# Substitutions in a minibinder against an ArsR family regulator

The starting design is a helical minibinder of 69 residues, modelled with its first and third helices against a bacterial DNA-binding transcriptional regulator of the ArsR family.

Target sequence: MPELLPQPTREEIDLSVVFSTLSDPLRRTAIAFLATLPDYEERNCVSFGFPVAKASLTHHFKILREAGLISQIDYGNRRASSLRRDDIEARFPGLLAMLTDELNREGGIEKAVNSAGKR

Starting design: DDDDDSDVAFSMFEIAENAPVMSRETIEKIAKRVKEQIEKAKKKGNDRLVSILELLLMYLREVLRRMSQ

This is the structural model for those sequences.
């Protein structure tokens, strides 16, 4: 019944695509926030509080999934996202720590979320 | 000079995927070249490439930091 949406395998994750994807501050903030959560924690895209339309959020999270940074599961009445932490750590050790450190230097999740929505 | 900044970026990313198994000296050399490419991208006004390369530089610095532990 729940359906895992299409995603690249661990080996198909490409660092250039990852950094191209994370050059957008909204997507970078979303991944950094997910990295602070317990492993396998699921969130819907609106729960982050980004001040943008839901359609824009849906598009951003599709890009994150296609880059291999998140998994998305369709439960029929809702869609949930979770960080692909094990895959990212296996391929690019230290990348998530880099992102969470940067988030903290920017003043934390609330400030980063408000800034990312402005583009 | 029909080569574009994308070809340089792809080369650096291909090398950088192996950064965790490289020597400190090698990573520092790559980081220096990334810094040079950031300045070139800034002069060309390629803001997207600047952002991408700055993330790469941050990652290389994180790999270096982990080596000192």
């Amino acid at each position: 019944m729940p359906e895992l949406l299409p995603q690249p395998t661990r080996e198909e994750i490409d660092l250039s695509v990852v950094f191209s994807t994370l050059s957008d501050p909204l997507r970078r903030t979303a991944i950094a926030f997910l990295a602070t959560l317990p492993d396998y924690e699921e969130r819907n895209c609106v729960s982050f509080g980004f001040p943008v339309a839901k359609a824009s959020l849906t598009h951003h999270f599709k890009i994150l999934r296609e880059a291999g940074l998140i998994s998305q599961i369709d439960y029929g009445n809702r869609r949930a996202s979770s960080l692909r932490r094990d895959d990212i750590e296996a391929r690019f050790p230290g990348l998530l720590a880099m992102l969470t450190d940067e988030l903290n230097r920017e003043g934390g999740i609330e400030k980063a979320v408000n800034s990312a929505g402005k583009r | 000079d029909d080569d574009d900044d994308s070809d340089v970026a792809f080369s650096m990313f291909e090398i950088a995927e192996n950064a965790p198994v490289m020597s400190r000296e090698t990573i520092e050399k790559i980081a220096k070249r990334v810094k040079e490419q950031i300045e070139k991208a800034k002069k060309k006004g390629n803001d997207r490439l600047v952002s991408i390369l700055e993330l790469l530089l941050m990652y290389l610095r994180e790999v270096l930091r982990r080596m000192s532990q």

The binder's third helix lies across the target's Phe19 and Ser23 and reaches the stretch from Phe92 to Glu102. Its first helix meets target Leu15, Ser16, Phe19 and Arg91. All structures and effects on binding here are computed, not measured.

Each trial makes one substitution in the working design, the best binder so far. Only substitutions that rank better carry forward.

## Trial 1: S51T

Binder Ser51, in helix 3, just grazes target Ser23. What does threonine's extra methyl group do?

Result: A predicted gain, and S51T enters the working design. Thr51 and binder Ile52 now rest against target Ser23, while binder Leu55 reaches target Arg28. The methyl probably fills a small gap.

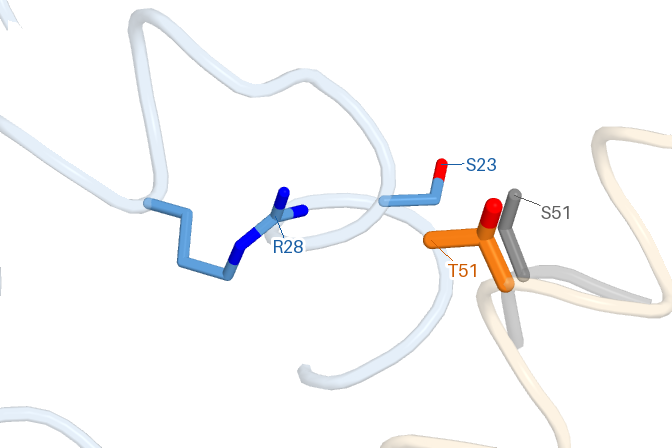
S51T near target Ser23 and Arg28, with the old side chain gray, the new one orange and target residues blue. Only one of the repeated predictions is pictured each time, with dashes for its possible hydrogen bonds; the text follows the consensus of the predictions, so the two can differ.

## Trial 2: E17I

In helix 1, binder Glu17 forms a salt bridge with target Arg91 and a hydrogen bond to the Leu15 backbone. It also touches target Leu15 and Phe92, and lies near the similarly charged Asp14. How does nonpolar isoleucine fare?

Result: It ranks worse. Ile17 makes no lasting contact, although binder Tyr59 gains contacts with target Pro93 and Gly94. Glutamate's polar bonds apparently outweigh any repulsion.

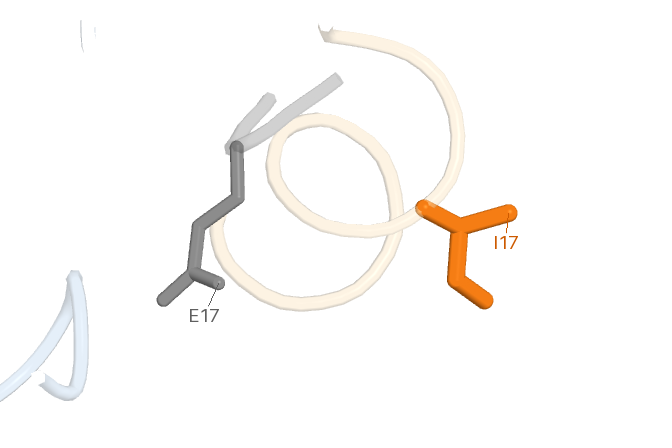
E17I, with the old binder laid onto the new pose and no target residue close enough to draw.

## Trial 3: Y59F

Binder Tyr59, in helix 3, sits against target Phe19, Phe92 and Leu95. What happens without its hydroxyl?

Result: The substitution is predicted to weaken binding. Phe59 keeps those neighbors and adds target Gly94. The hydroxyl seems to contribute, but the contacts do not show how.

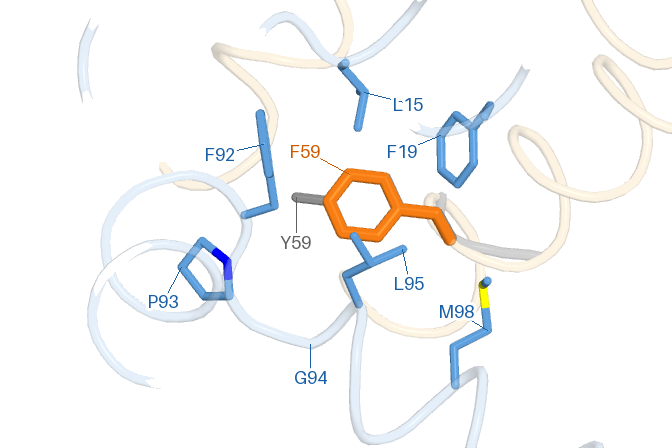
Y59F among target Phe19, Phe92, Gly94 and Leu95.

## Trial 4: L55E

From helix 3, binder Leu55 touches target Phe19, Leu22 and Arg28. Does glutamate suit this mix of nonpolar and positive neighbors?

Result: A large predicted loss, with no reliable placement of the binder. Burying a charge beside hydrophobic residues probably costs more than pairing with the arginine could repay.

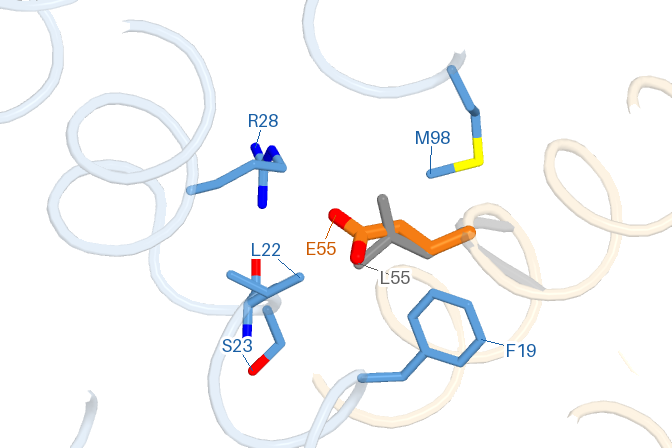
L55E laid onto the earlier design's pose, near target Phe19, Leu22 and Arg28.

## Trial 5: I52G

Binder Ile52, in helix 3, covers target Phe19, Ser20 and Ser23. What follows when glycine removes the side chain?

Result: The ranking is essentially unchanged, so Ile52 stays. Gly52 only brushes target Phe19 and Ser23. Binder Phe10 picks up target Ser16, while binder Phe13 loses target Leu15. Isoleucine's bulk appears dispensable here.

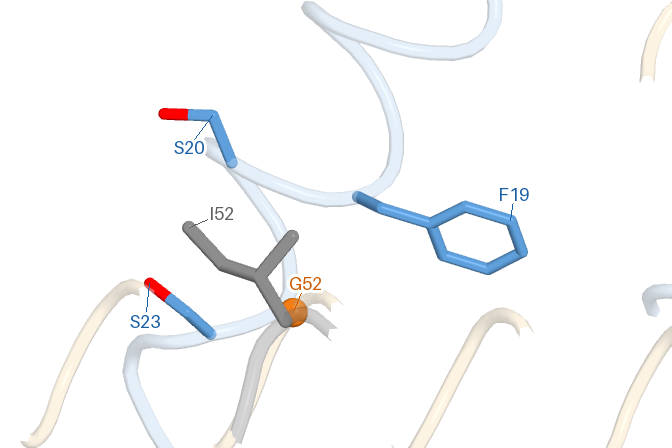
I52G beside target Phe19, Ser20 and Ser23.

## Trial 6: R48G

Binder Arg48, in helix 3, hydrogen-bonds to target Ser23 and the backbone of Ser20. How does glycine do at this position?

Result: It ranks worse. Gly48 has no persistent contact with the target. The missing hydrogen bonds are a likely cause, and glycine may also loosen the helix.

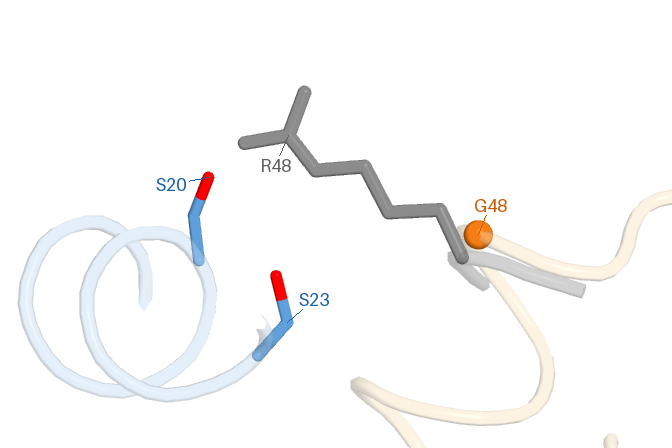
R48G near target Ser20 and Ser23.

## Trial 7: I52N

Binder Ile52 touches two target serines, Ser20 and Ser23, as well as Phe19. What does polar asparagine do among them?

Result: A predicted loss. Asn52 retains only target Ser20. Since glycine is tolerated, lost packing alone is an unlikely explanation; the amide may be partly buried without a hydrogen-bond partner.

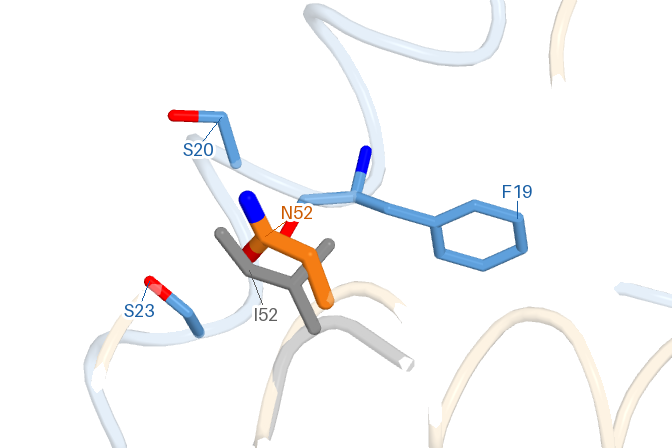
I52N beside target Phe19, Ser20 and Ser23.

## Trial 8: T26D

Binder Thr26 lies in helix 2 and has no regular contact with the target. Does aspartate make a difference?

Result: It is predicted to strengthen binding, and T26D joins S51T in the working design. Asp26 also stays clear of the target, so contacts do not explain the gain. A negative charge near the start of a helix can stabilize it, which may apply here.

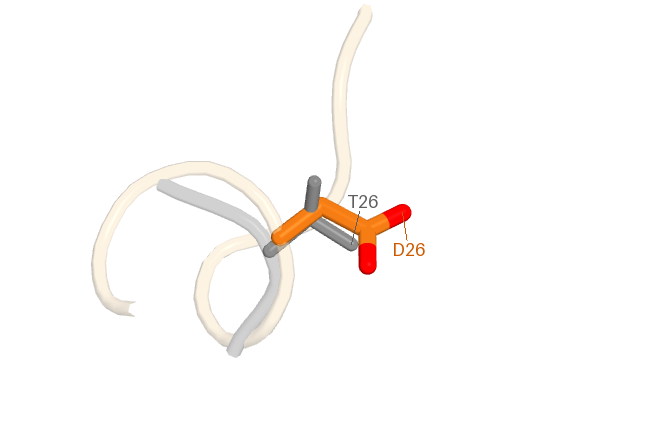
T26D, with no target residue close enough to draw.

## Trial 9: L56F

Binder Leu56, in helix 3, leans on target Phe19. How does a larger, aromatic side chain compare?

Result: Phenylalanine ranks worse. It touches target Leu15 as well as Phe19. Binder Tyr59 gains a hydrogen bond to the backbone of target Pro93, but binder Pro20 loses contact with that residue. The added bulk may shift how the binder sits.

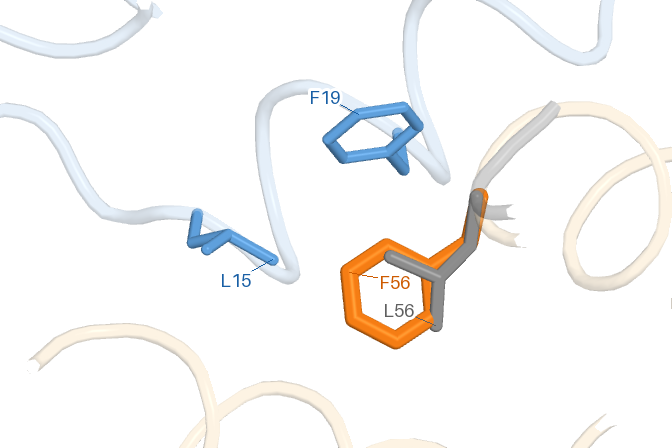
L56F near target Leu15 and Phe19.

## Trial 10: P20L

Binder Pro20, in the loop after helix 1, rests on target Pro93. What is the effect of leucine there?

Result: Binding is predicted to weaken. Leu20 still meets target Pro93, but binder Glu62 loses target Met98. The longer side chain may nudge the partners out of alignment.

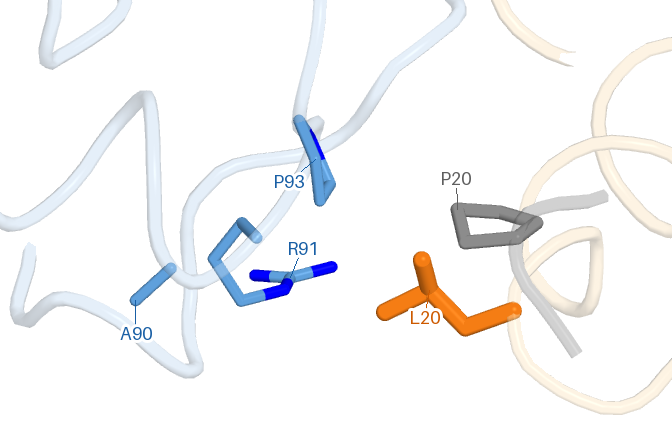
P20L near target Ala90, Arg91 and Pro93.

## Trial 11: F13I

In helix 1, binder Phe13 contacts target Leu15, Ser16 and Phe19. How does the smaller, branched isoleucine fare?

Result: It ranks better, and the working design now carries S51T/T26D/F13I. The isoleucine keeps the same partners, and binder Phe10 comes against target Ser16. Less bulk may let helix 1 settle more snugly.

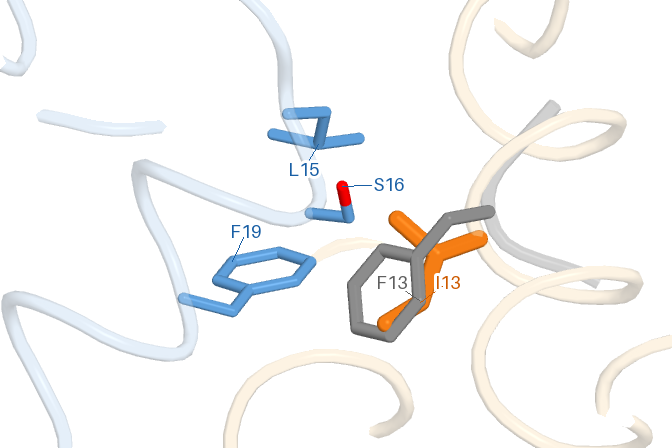
F13I beside target Leu15, Ser16 and Phe19.

## Trial 12: L56K

Binder Leu56 lies against target Phe19. What happens with lysine, whose long carbon chain ends in a positive charge?

Result: It ranks far worse. Lys56 still touches target Phe19, but binder Ile13 loses that residue and target Ser16, while binder Tyr59 gains target Pro93 and Gly94. A charge in this nonpolar patch probably disturbs the surrounding packing.

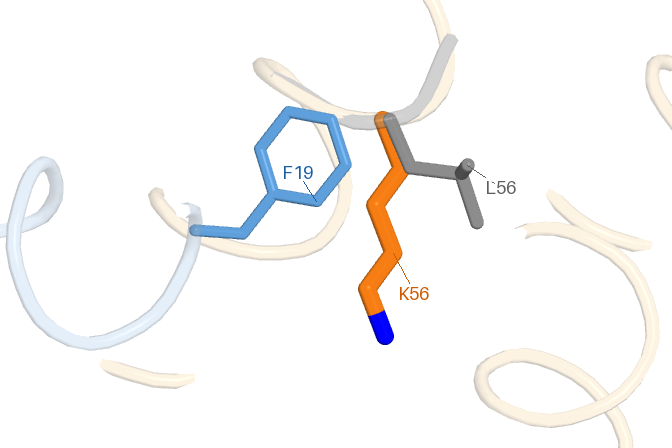
L56K beside target Phe19.

## Trial 13: E17Y

Binder Glu17, near target Asp14, pairs with target Arg91 and bonds to the Leu15 backbone. Can tyrosine, which also forms hydrogen bonds, take its place?

Result: The predicted loss is large. Tyr17 hydrogen-bonds to target Arg91 and touches Phe92, but the salt bridge and backbone bond are gone. As with isoleucine, the missing carboxylate probably matters, and the ring may add crowding.

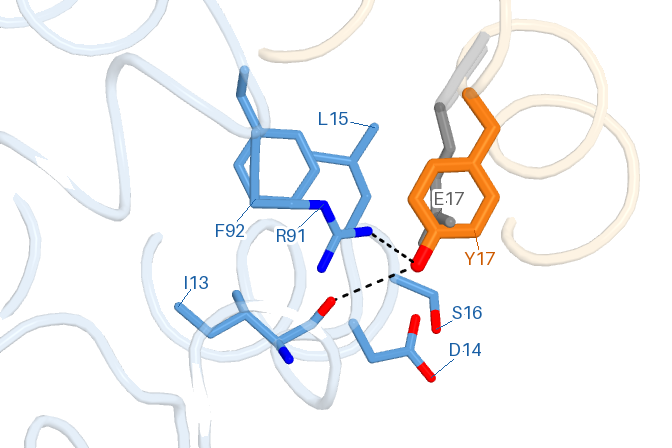
E17Y near target Asp14, Leu15, Arg91 and Phe92.

## Trial 14: Y59M

Binder Tyr59 now nestles among target Leu15, Phe19, Phe92 and Leu95. How does flexible, hydrophobic methionine suit this site?

Result: It is predicted to weaken binding greatly, and the arrangement of the complex becomes uncertain. The site may need the broad, rigid face of a ring.

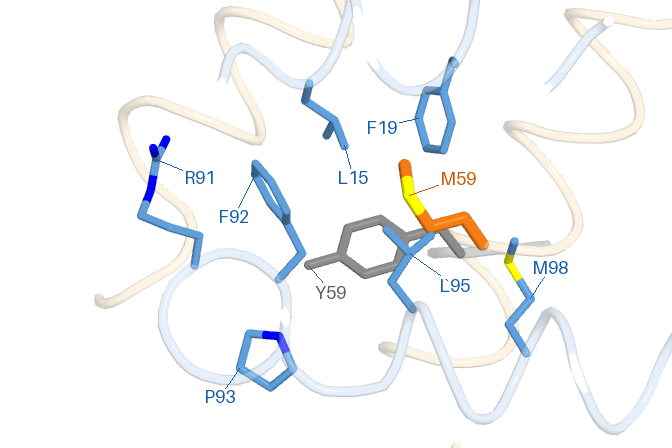
Y59M laid onto the earlier design's pose, among target Leu15, Phe19, Phe92 and Leu95.

## Trial 15: E62L

Binder Glu62, in helix 3, touches target Gly94 and Met98, close to the negative Asp101. What comes of switching to uncharged leucine?

Result: The variant ranks worse. Leu62 keeps only target Gly94. Binder Pro20, Tyr59 and Arg66 lose target Pro93, Leu95 and Gly94, respectively, and binder Arg48 approaches the similarly charged target Arg27. These shifts seem to outweigh any relief from repulsion.

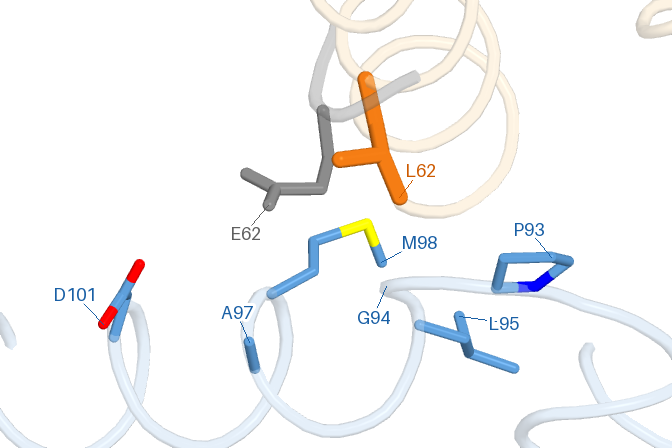
E62L near target Gly94, Met98 and Asp101.

## Trial 16: P20A

Binder Pro20 meets target Pro93, loop against loop. How does alanine compare?

Result: The two rank about level, and Pro20 stays. Ala20 keeps the contact, and binder Tyr59 adds target Gly94. Taken with P20L, this suggests that small size matters more than proline's rigidity.

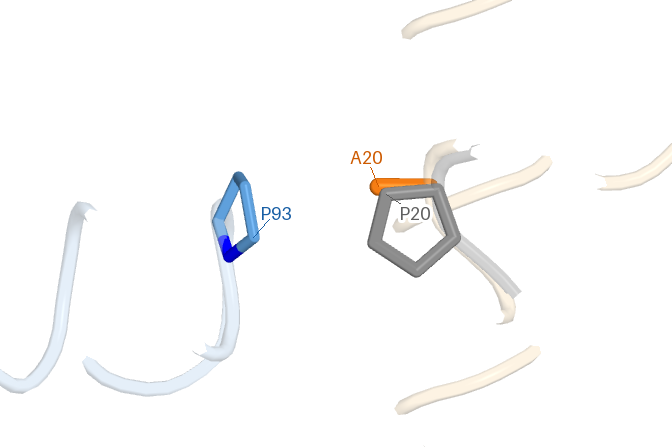
P20A beside target Pro93.

## Trial 17: Y59L

Binder Tyr59 contacts target Leu15, Phe19, Phe92 and Leu95, all nonpolar. What does branched leucine do in its place?

Result: A large predicted loss, leaving no dependable model of the complex. Leucine and methionine both cost more than phenylalanine does, which points to a need for an aromatic ring.

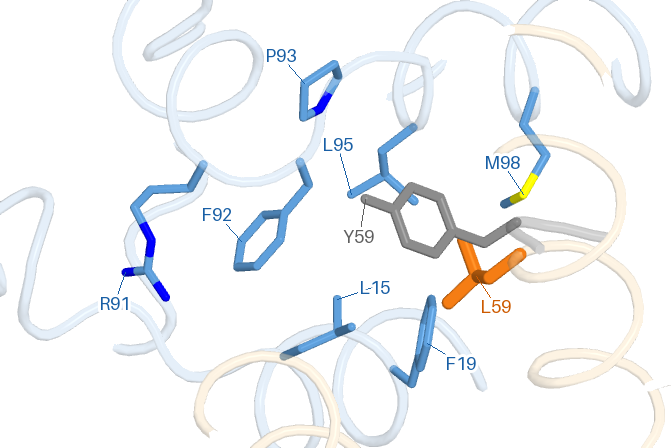
Y59L laid onto the earlier design's pose, among target Leu15, Phe19, Phe92 and Leu95.

## Trial 18: M58F

Binder Met58, in helix 3, touches target Met98. What does phenylalanine change?

Result: Predicted binding holds about steady, so Met58 remains. Phe58 reaches target Glu102 as well as Met98, and binder Tyr59 adds target Gly94. The position seems to have room for a ring without benefiting from it.

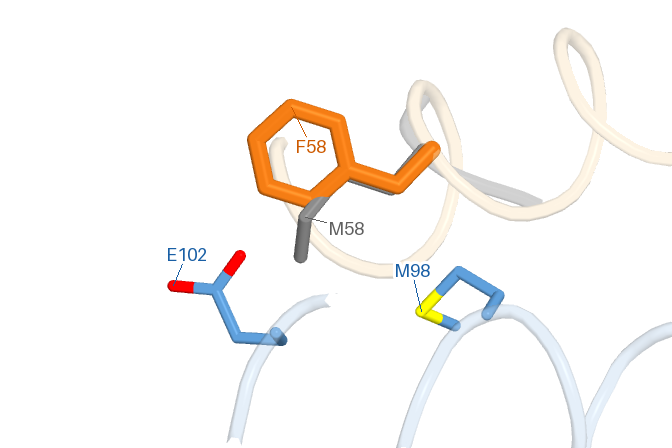
M58F beside target Met98 and Glu102.

## The final design: F13I/T26D/S51T

The best design carries F13I/T26D/S51T. It ranks far better than the start, and its interface is predicted with confidence.

Final sequence: DDDDDSDVAFSMIEIAENAPVMSREDIEKIAKRVKEQIEKAKKKGNDRLVTILELLLMYLREVLRRMSQ

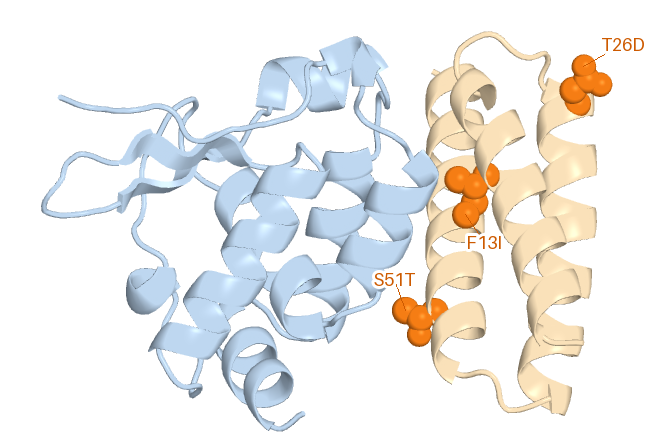
The whole final complex, with the target pale blue, the binder pale orange and the F13I/T26D/S51T side chains as orange spheres.

## What this target wants from a binder

The predictions favor a closely fitted hydrophobic cover over target Leu15, Phe19, Leu22, Phe92 and Leu95. On the binder, that means tyrosine at 59, leucines at 55 and 56, and isoleucine in preference to phenylalanine at 13.

Around this core, they favor binder Glu17 for its bonds to target Arg91 and the Leu15 backbone, threonine at 51 against target Ser23, and a compact residue at 20 against target Pro93. Binder Arg48 and Glu62 outrank the one replacement tried for each, though Arg48 has no steady contact in the final model. Aspartate is favored at binder position 26, outside the interface, while 52 tolerates glycine and 58 phenylalanine.

The predictions most disfavor glutamate at binder position 55, lysine at 56, a nonaromatic residue at 59 and tyrosine at 17. Extra bulk at 20 or 56 and asparagine at 52 also rank worse. Adding contacts or removing a nearby like charge does not by itself bring a predicted gain.